Scientist: The target is a DUF4105 domain-containing protein from Enterobacteriaceae.

Target sequence: MGKHKKKNKEVIPGVYVYIWDFKIRPFAFGHASLKVINSGSQQVYISWWPMKDRYGKKRSKNIYFAYPERDQTHQDDVYLEEHQPDHTIFIPGKKTGEQGLNIIDIIKFWETLSLKSNGVQKSGPLLPWHTFKLNCSTVVFEALKAGGALTYASESRWLSIPWNPNSVKEFALSVKHNIEKARINDKQLAT

Starting minibinder: FKKVQEVIDEYHEEIKDLKEELAEKLKDPDIPENKKAIKELKKEIKYTKKSEEEFLKEVEKQLQ

Predicted structure:
């Protein structure tokens, strides 16, 4: 046992969507990441970054090498972005009798993508990073989708828009608000 | 502003490359493999143009 005593802590299953805004002054490309919490001992952090080779070259035009660091953390992102997220959105997980995202399915999504190269854990897809087609924002969207987010944000536009930190923010807010509304409706019907 | 222009240039180069690949596939449009590629290339061009539009809107918003 540890040498200090802790009170019992309640862990609320869910996801934290972290957004760093695009800025022109000073320039920042923006970033999106996801902290996924099932329990105190089952958490993943979804954050996918492009890499160049040691000479500063891309793989080709809008395509980068995919050498994701094992165990990218929230603190690593804060260091790389040089500040805390501009927006943090908590979306609650599904539990008995309560609406929410399927947290286990989100974790399975990320683990399936992360264990592809000879048993070596990678932080994200083994596919090339692409500025427009497969990037940090698309990975966050796909993770939320794996948890059932489209059942809460079902408008057809979510299937055809460009994914970037702002559109992930808008999507996450829509999912959160619709889960909250469904929980209120469920409570009213239980009376 | 130099990095904003770099992003714009990347969009234009991607659109140009996609249009060139599309033109190549359109030489033999009835081959099933090319038919599928043409559909996907048109989708990618549309997506890339829309992505550039959203980027430029945000740049304009921040310049005001």
């Amino acid at each position: 046992m540890g040498k200090h005593k802790k009170k019992n802590k309640e862990v609320i299953p869910g996801v934290y969507v972290y957004i760093w805004d695009f800025k022109i002054r000073p320039f920042a490309f923006g970033h999106a990441s996801l902290k996924v919490i099932n329990s105190g001992s089952q958490q993943v952090y979804i954050s996918w970054w492009p890499m160049k080779d040691r000479y500063g070259k891309k793989r080709s035009k809008n395509i980068y090498f995919a050498y994701p660091e094992r165990d990218q953390t929230h603190q690593d992102d804060v260091y790389l972005e040089e500040h805390q997220p501009d927006h943090t959105i908590f979306i609650p997980g599904k539990k008995t009798g309560e609406q929410g995202l399927n947290i286990i399915d989100i974790i399975k999504f990320w683990e399936t993508l992360s264990l592809k190269s000879n048993g070596v854990q990678k932080s994200g897809p083994l596919l090339p990073w692409h500025t427009f087609k497969l990037n940090c924002s698309t990975v966050v969207f796909e993770a939320l989708k794996a948890g059932g987010a489209l059942t809460y944000a079902s408008e057809s536009r979510w299937l055809s828009i460009p994914w970037n930190p702002n559109s992930v923010k808008e999507f996450a807010l829509s999912v959160k608000h619709n889960i909250e509304k469904a929980r209120i409706n469920d409570k009213q019907l239980a009376t | 502003f130099k990095k904003v222009q770099e992003v714009i240039d990347e969009y234009h180069e991607e659109i140009k490359d996609l249009k060139e690949e599309l033109a190549e596939k359109l030489k033999d449009p009835d081959i099933p493999e090319n038919k599928k590629a043409i559909k996907e290339l048109k989708k990618e061009i549309k997506y890339t143009k829309k992505s550039e539009e959203e980027f430029l809107k945000e740049v304009e918003k921040q310049l005001q």

Colleague: All structures and effects on binding here are computed by a model, not measured.

Scientist: What happens with F1E+E54Q in the binder?

Colleague: The prediction stays level, so the starting sequence remains the working design. Position 1, at the binder's tip, trades a faint touch on target R25 for one on I24. In helix 2, Q54 rests more fully against target P162 than the glutamate does, with no evident gain.

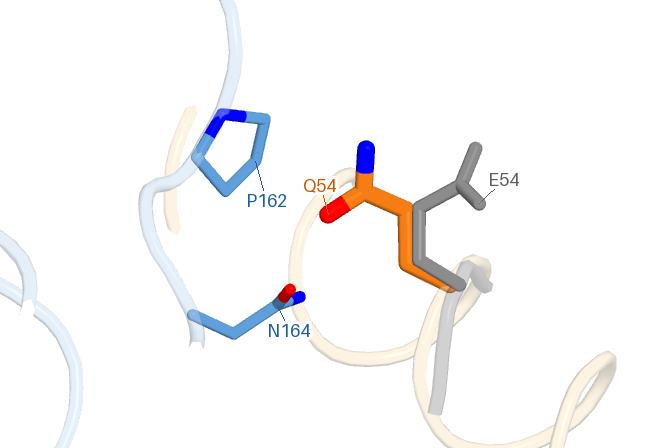
E54Q beside target P162 and N164, with the old side chain in gray, the new one in orange and target residues in blue. In every panel, a dashed line is a polar contact in that particular model; the text follows the consensus of the predictions, so the two can differ.

Scientist: And E13D+T48M, one change in each helix?

Colleague: It ties in the prediction and is set aside. The long methionine reaches target H130, F132 and K133, where threonine meets only F132. But the shorter D13 lets go of target K61, and binder E14 and E44 lose some packing, so gains and losses may cancel.

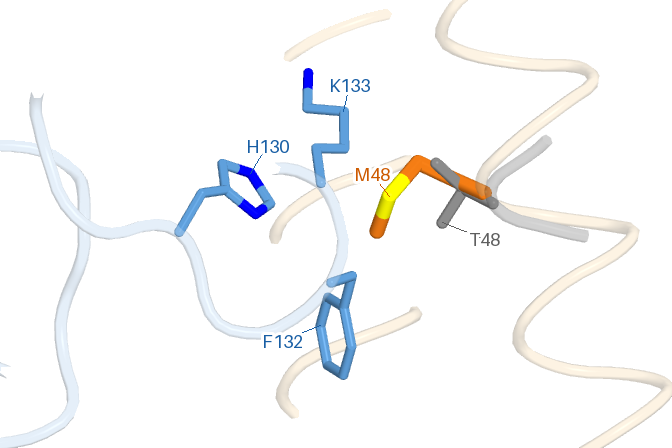
T48M with target H130, F132 and K133.

Scientist: What about T48G alone?

Colleague: That comes out ahead in the prediction and becomes the working design. Glycine hardly reaches target F132, and binder Y47 loses a hydrogen bond to that residue's backbone. In helix 1, however, Y11 now lies against target T131, and E14 hydrogen-bonds to T131, including its backbone. Removing the branched threonine may let this target loop settle against helix 1.

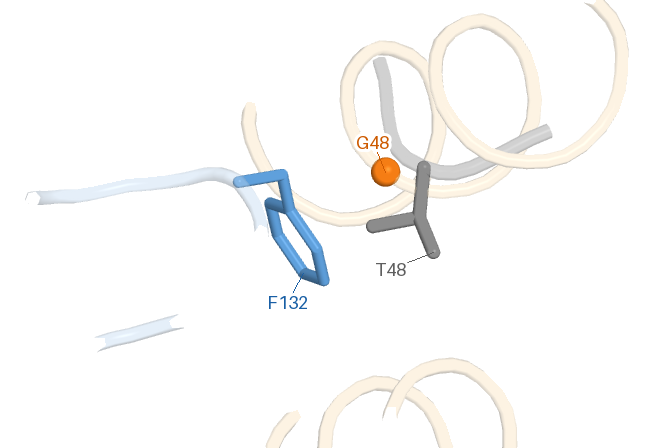
T48G next to target F132.

Scientist: How does Y11L do, in helix 1?

Colleague: It falls behind in the prediction, so tyrosine stays. Y11 lies against target T131 and F132, and with leucine the model cannot place the binder reliably. I infer that the broad aromatic ring supports this loop in a way the smaller, branched leucine cannot.

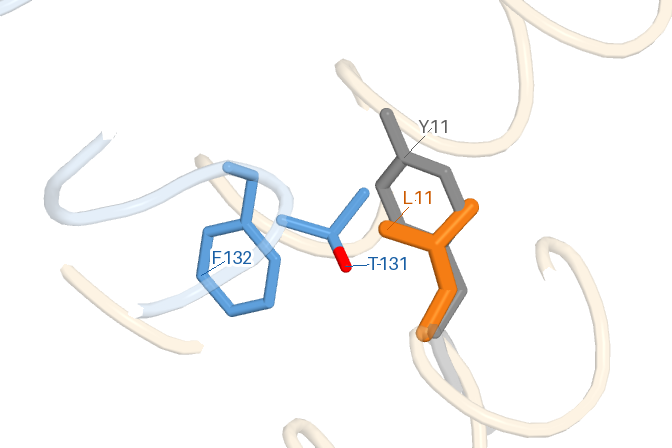
Y11L with target T131 and F132.

Scientist: Take G48N+E54S, both in helix 2.

Colleague: The pair comes out behind in the prediction and is dropped. N48 only grazes target F132, as glycine does, while the short serine gives up most of the contact with target P162. Helix 1 also loses packing against target F29, H130 and T131. Either change could be responsible.

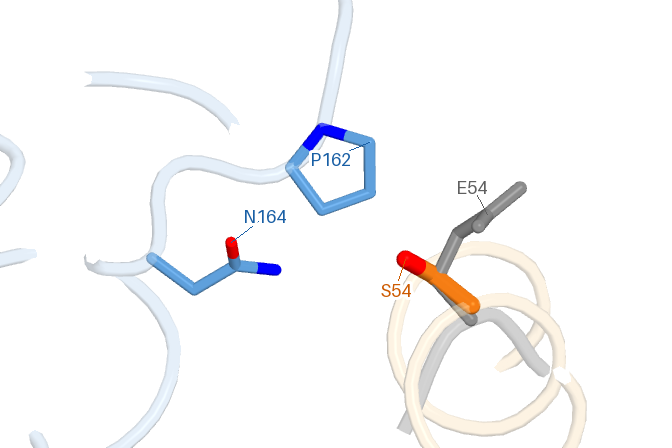
E54S near target P162 and N164.

Scientist: What does F1W+Q62E do, near the binder's two ends?

Colleague: The prediction puts it behind, and the working design stands. Q62 sits against target F22 and I24 and hydrogen-bonds to their backbone, whereas the variant has no dependable placement. Glutamate lacks the amide that can donate to backbone carbonyls, which might matter, though the bulky tryptophan is not ruled out.

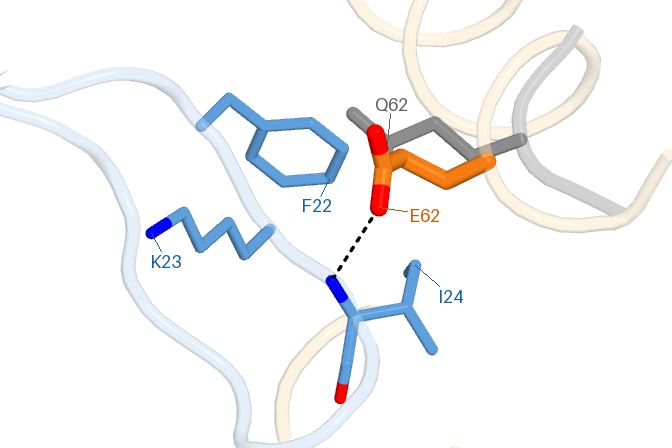
Q62E with target F22, K23 and I24.

Scientist: And K3R+E14Y+Q62Y?

Colleague: That lands far behind in the prediction and is discarded. It alters K3, which lies on target F27, along with the residues that hydrogen-bond to target T131 and to the F22 and I24 backbone. The resulting complex is too uncertain to read. Tyrosines may be too large for these polar sites, but the three effects cannot be separated.

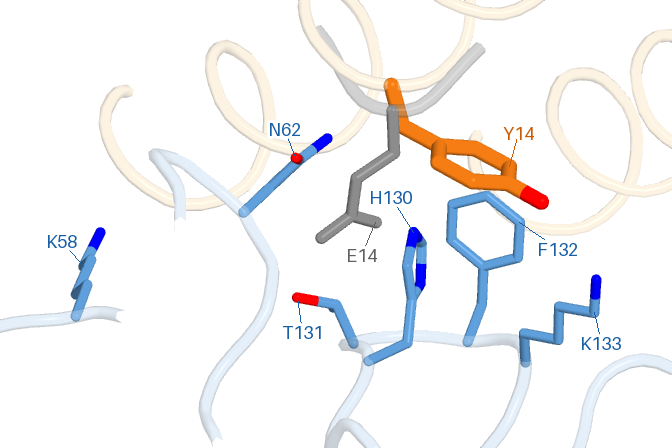
E14Y among target K58, N62 and H130 to K133.

Scientist: How about E10L+E14D, a turn apart in helix 1?

Colleague: Together they move ahead in the prediction, and both enter the working design. L10 gains a nonpolar contact with the ring of target W129 and bonds to T131 through its own backbone. The shorter D14 keeps the hydrogen bonds to T131 and the packing on H130, though it no longer leans on T131 or F132. Neither change can be credited alone.

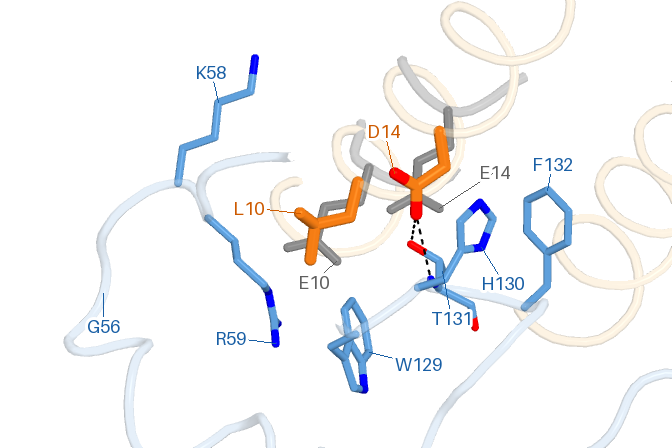
E14D and E10L with target G56, K58, R59 and W129 to F132.

Scientist: What comes of F1T+K3Y+D14Q?

Colleague: It draws level in the prediction and is not kept. T1 loses touch with target R25, and Y3 takes over the lysine's place on target F27. Q14 reproduces the aspartate's contacts with target H130 and T131, which suggests that hydrogen bonding matters more here than negative charge.

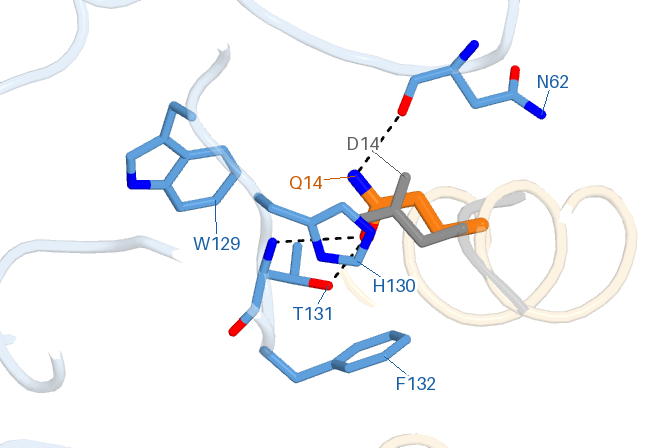
D14Q with target N62 and W129 to F132.

Scientist: And L10N+K50R?

Colleague: The prediction hardly moves, so L10 and K50 stay. N10 loses target W129 but keeps the backbone bond to T131, which needs no particular side chain. In helix 2, R50 exchanges packing on target P162 for a hydrogen bond to the S160 backbone. The W129 contact may be dispensable, or the new bond may compensate.

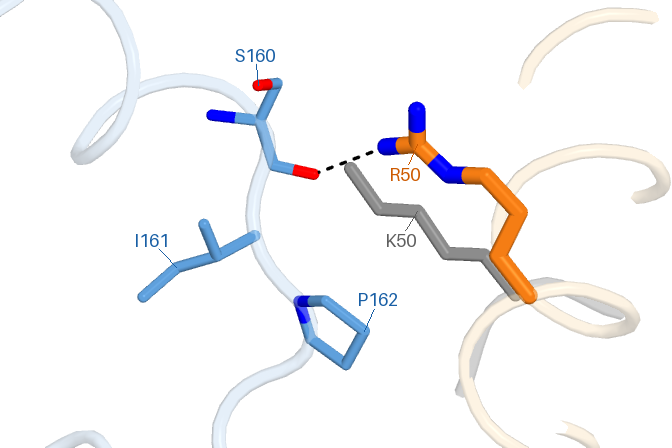
K50R beside target S160, I161 and P162.

Scientist: Where does D14E+Y47F land?

Colleague: Behind in the prediction, and neither change is adopted. E14 retains the hydrogen bonds to target T131 and adds packing. In helix 2, Y47 contacts target F132, I161 and P162 and bonds to the backbone of I161 and W163, while phenylalanine, lacking the hydroxyl, meets only S160. That loss is a plausible cause, but this round also undoes half of an earlier favorable pair.

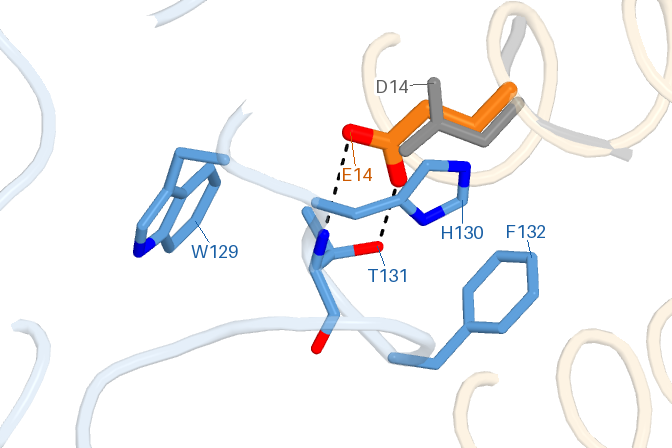
D14E with target W129, H130, T131 and F132.

Scientist: What about Y47I+E60D, both in helix 2?

Colleague: This one comes out ahead in the prediction and is the new working design. Isoleucine also gives up the tyrosine's hydrogen bonds, so those are not essential. It rests on target S160 and P162, while binder L18 reaches target K133 and binder K43 bonds to the L159 backbone. A compact hydrophobic side chain may let its neighbors approach. Position 60 has no lasting target contact either way, though its contribution is not isolated.

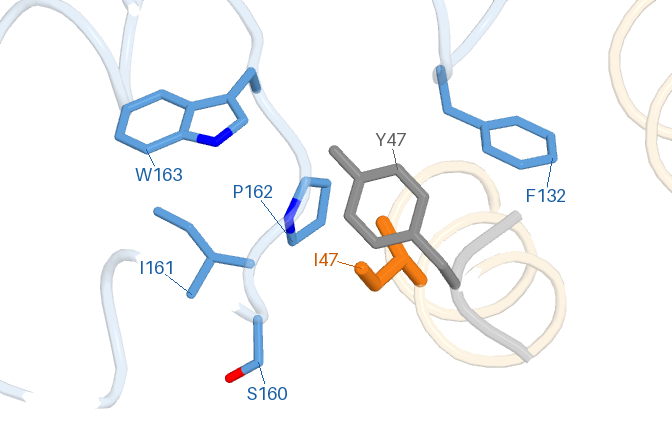
Y47I with target F132 and S160 to W163.

Scientist: Does E54W make a difference?

Colleague: The two are even in the prediction, and E54 stays. The large ring leaves target P162 for N164 and N166, and binder L10 picks up target R59. This part of the interface seems to have room for bulk without rewarding it.

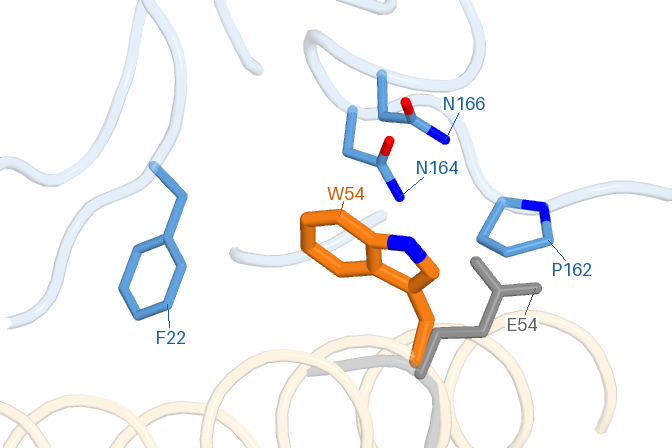
W54 from the E54W change, near target F22, P162, N164 and N166.

Scientist: And D14S by itself?

Colleague: It drops far behind in the prediction, so aspartate is retained. Serine hydrogen-bonds to target N62 and T131 and touches F132. However, it loses the bond to the T131 backbone, the packing on H130 and a salt bridge to target R54. Since neutral glutamine is tolerated in an earlier combination, I suspect serine's short reach more than its lack of charge.

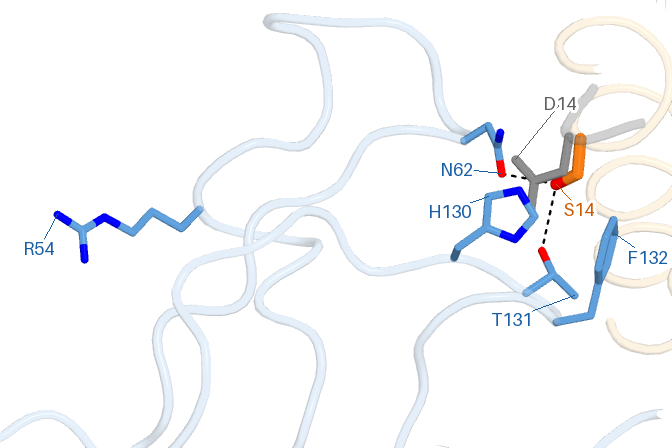
D14S with target R54, N62, H130, T131 and F132.

Scientist: What is the result of F1D+E44D+E54I?

Colleague: The trio pulls ahead in the prediction and is carried into the working design. The contacts offer little explanation. D1 only brushes target I24 and F27, D44 in helix 2 preserves the salt bridge with target K133, and I54 sits on target P162 as glutamate does. A hydrophobic side chain should suit the proline ring, but that is inference.

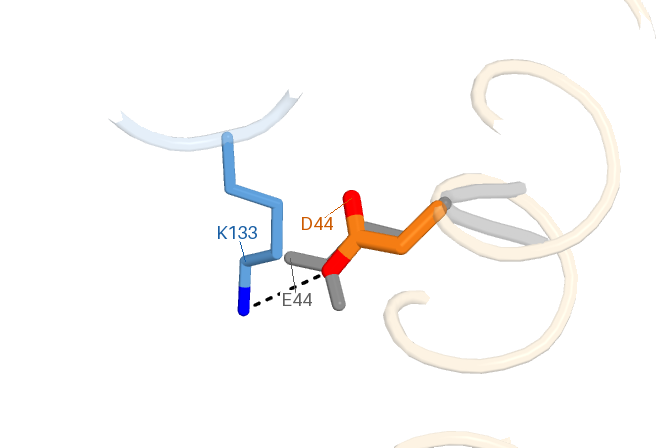
E44D beside target K133.

Scientist: How does E13W+K50Y+F55A fare?

Colleague: It comes out far behind in the prediction, leaving the working design as it is. W13 finds no stable partner, and Y50 lies on target P162 much as lysine does. In helix 2, A55 loses the phenylalanine's contact with target F22, and binder Q62 stops packing there too. Despite some new contacts along helix 1, losing that aromatic pairing is the likeliest cause, though it is not tested alone.

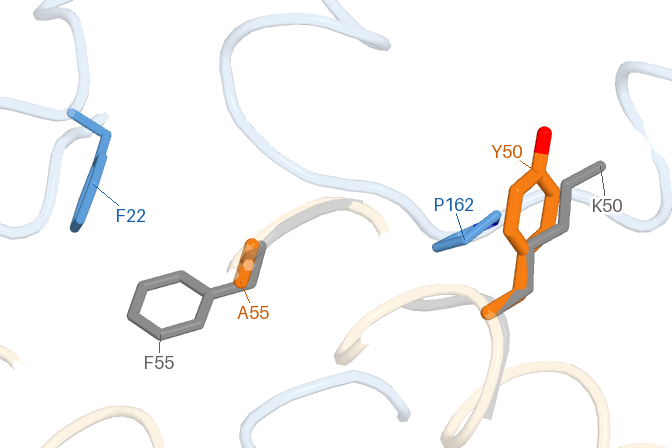
K50Y and F55A with target F22 and P162.

Scientist: And V59A, a turn further along?

Colleague: That is a draw in the prediction, so valine remains. Alanine still touches target F22 and I24. The helix apparently runs close enough here for a methyl group to do the job.

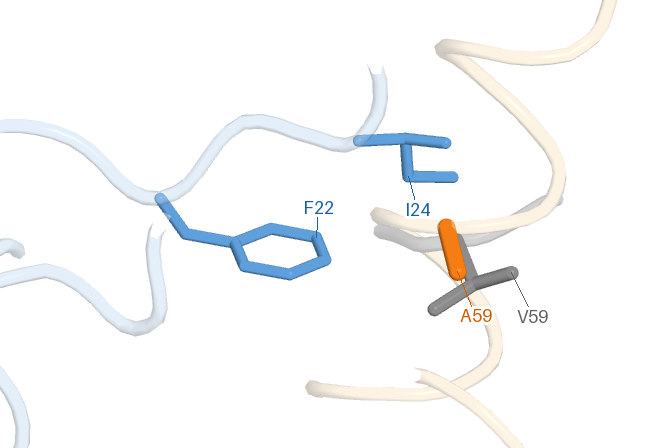
V59A against target F22 and I24.

Scientist: What about E6L+D17N in helix 1?

Colleague: The prediction is essentially unchanged, and the pair is left out. Neither position holds a persistent target contact before or after, which may be why removing the two charges matters so little.

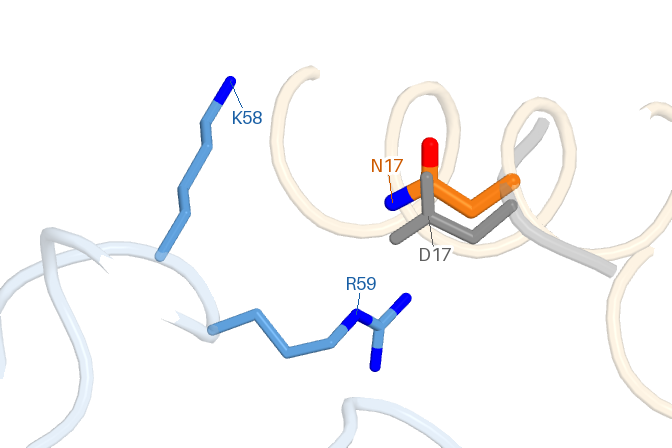
D17N near target K58 and R59.

Scientist: Which design is best overall?

Colleague: The one carrying F1D+E10L+E14D+E44D+Y47I+T48G+E54I+E60D. It comes out far ahead of the start in the prediction, with a confidently modelled interface.

Final sequence: DKKVQEVIDLYHEDIKDLKEELAEKLKDPDIPENKKAIKELKKDIKIGKKSEEIFLKEVDKQLQ

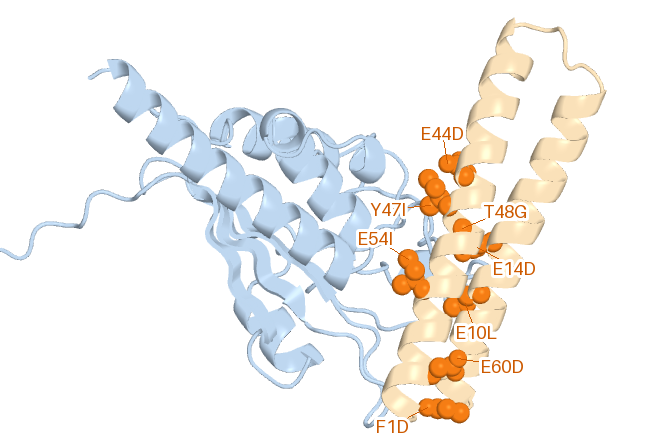
The final complex, with the target in pale blue, the binder in pale orange and side chains that differ from the start as orange spheres.

Scientist: So what does this target want from a binder?

Colleague: The predictions favor two helices laid against its loops. At target H130 to K133, they favor aromatic Y11 and a residue at binder position 14 that can hydrogen-bond to T131 and its backbone. Aspartate does this and also pairs with an arginine, target R59 in the final model. Glycine at 48 seems to help the loop settle, and an acid at 44 meets target K133.

Around target P162, the best design uses compact hydrophobic side chains, I47 and I54, although each arrives with other changes. At target F22 and I24, the predictions favor keeping the ring of F55 and the amide of Q62, while position 59 can be small. Binder K3, V4 and V7 cover target F27 and F29.

The clearest things to avoid are leucine at 11 and serine at 14. Combinations that replace Q62, strip F55 or put tyrosine at 14 are also disfavored, and extra bulk at 48 or 54 brings no predicted benefit.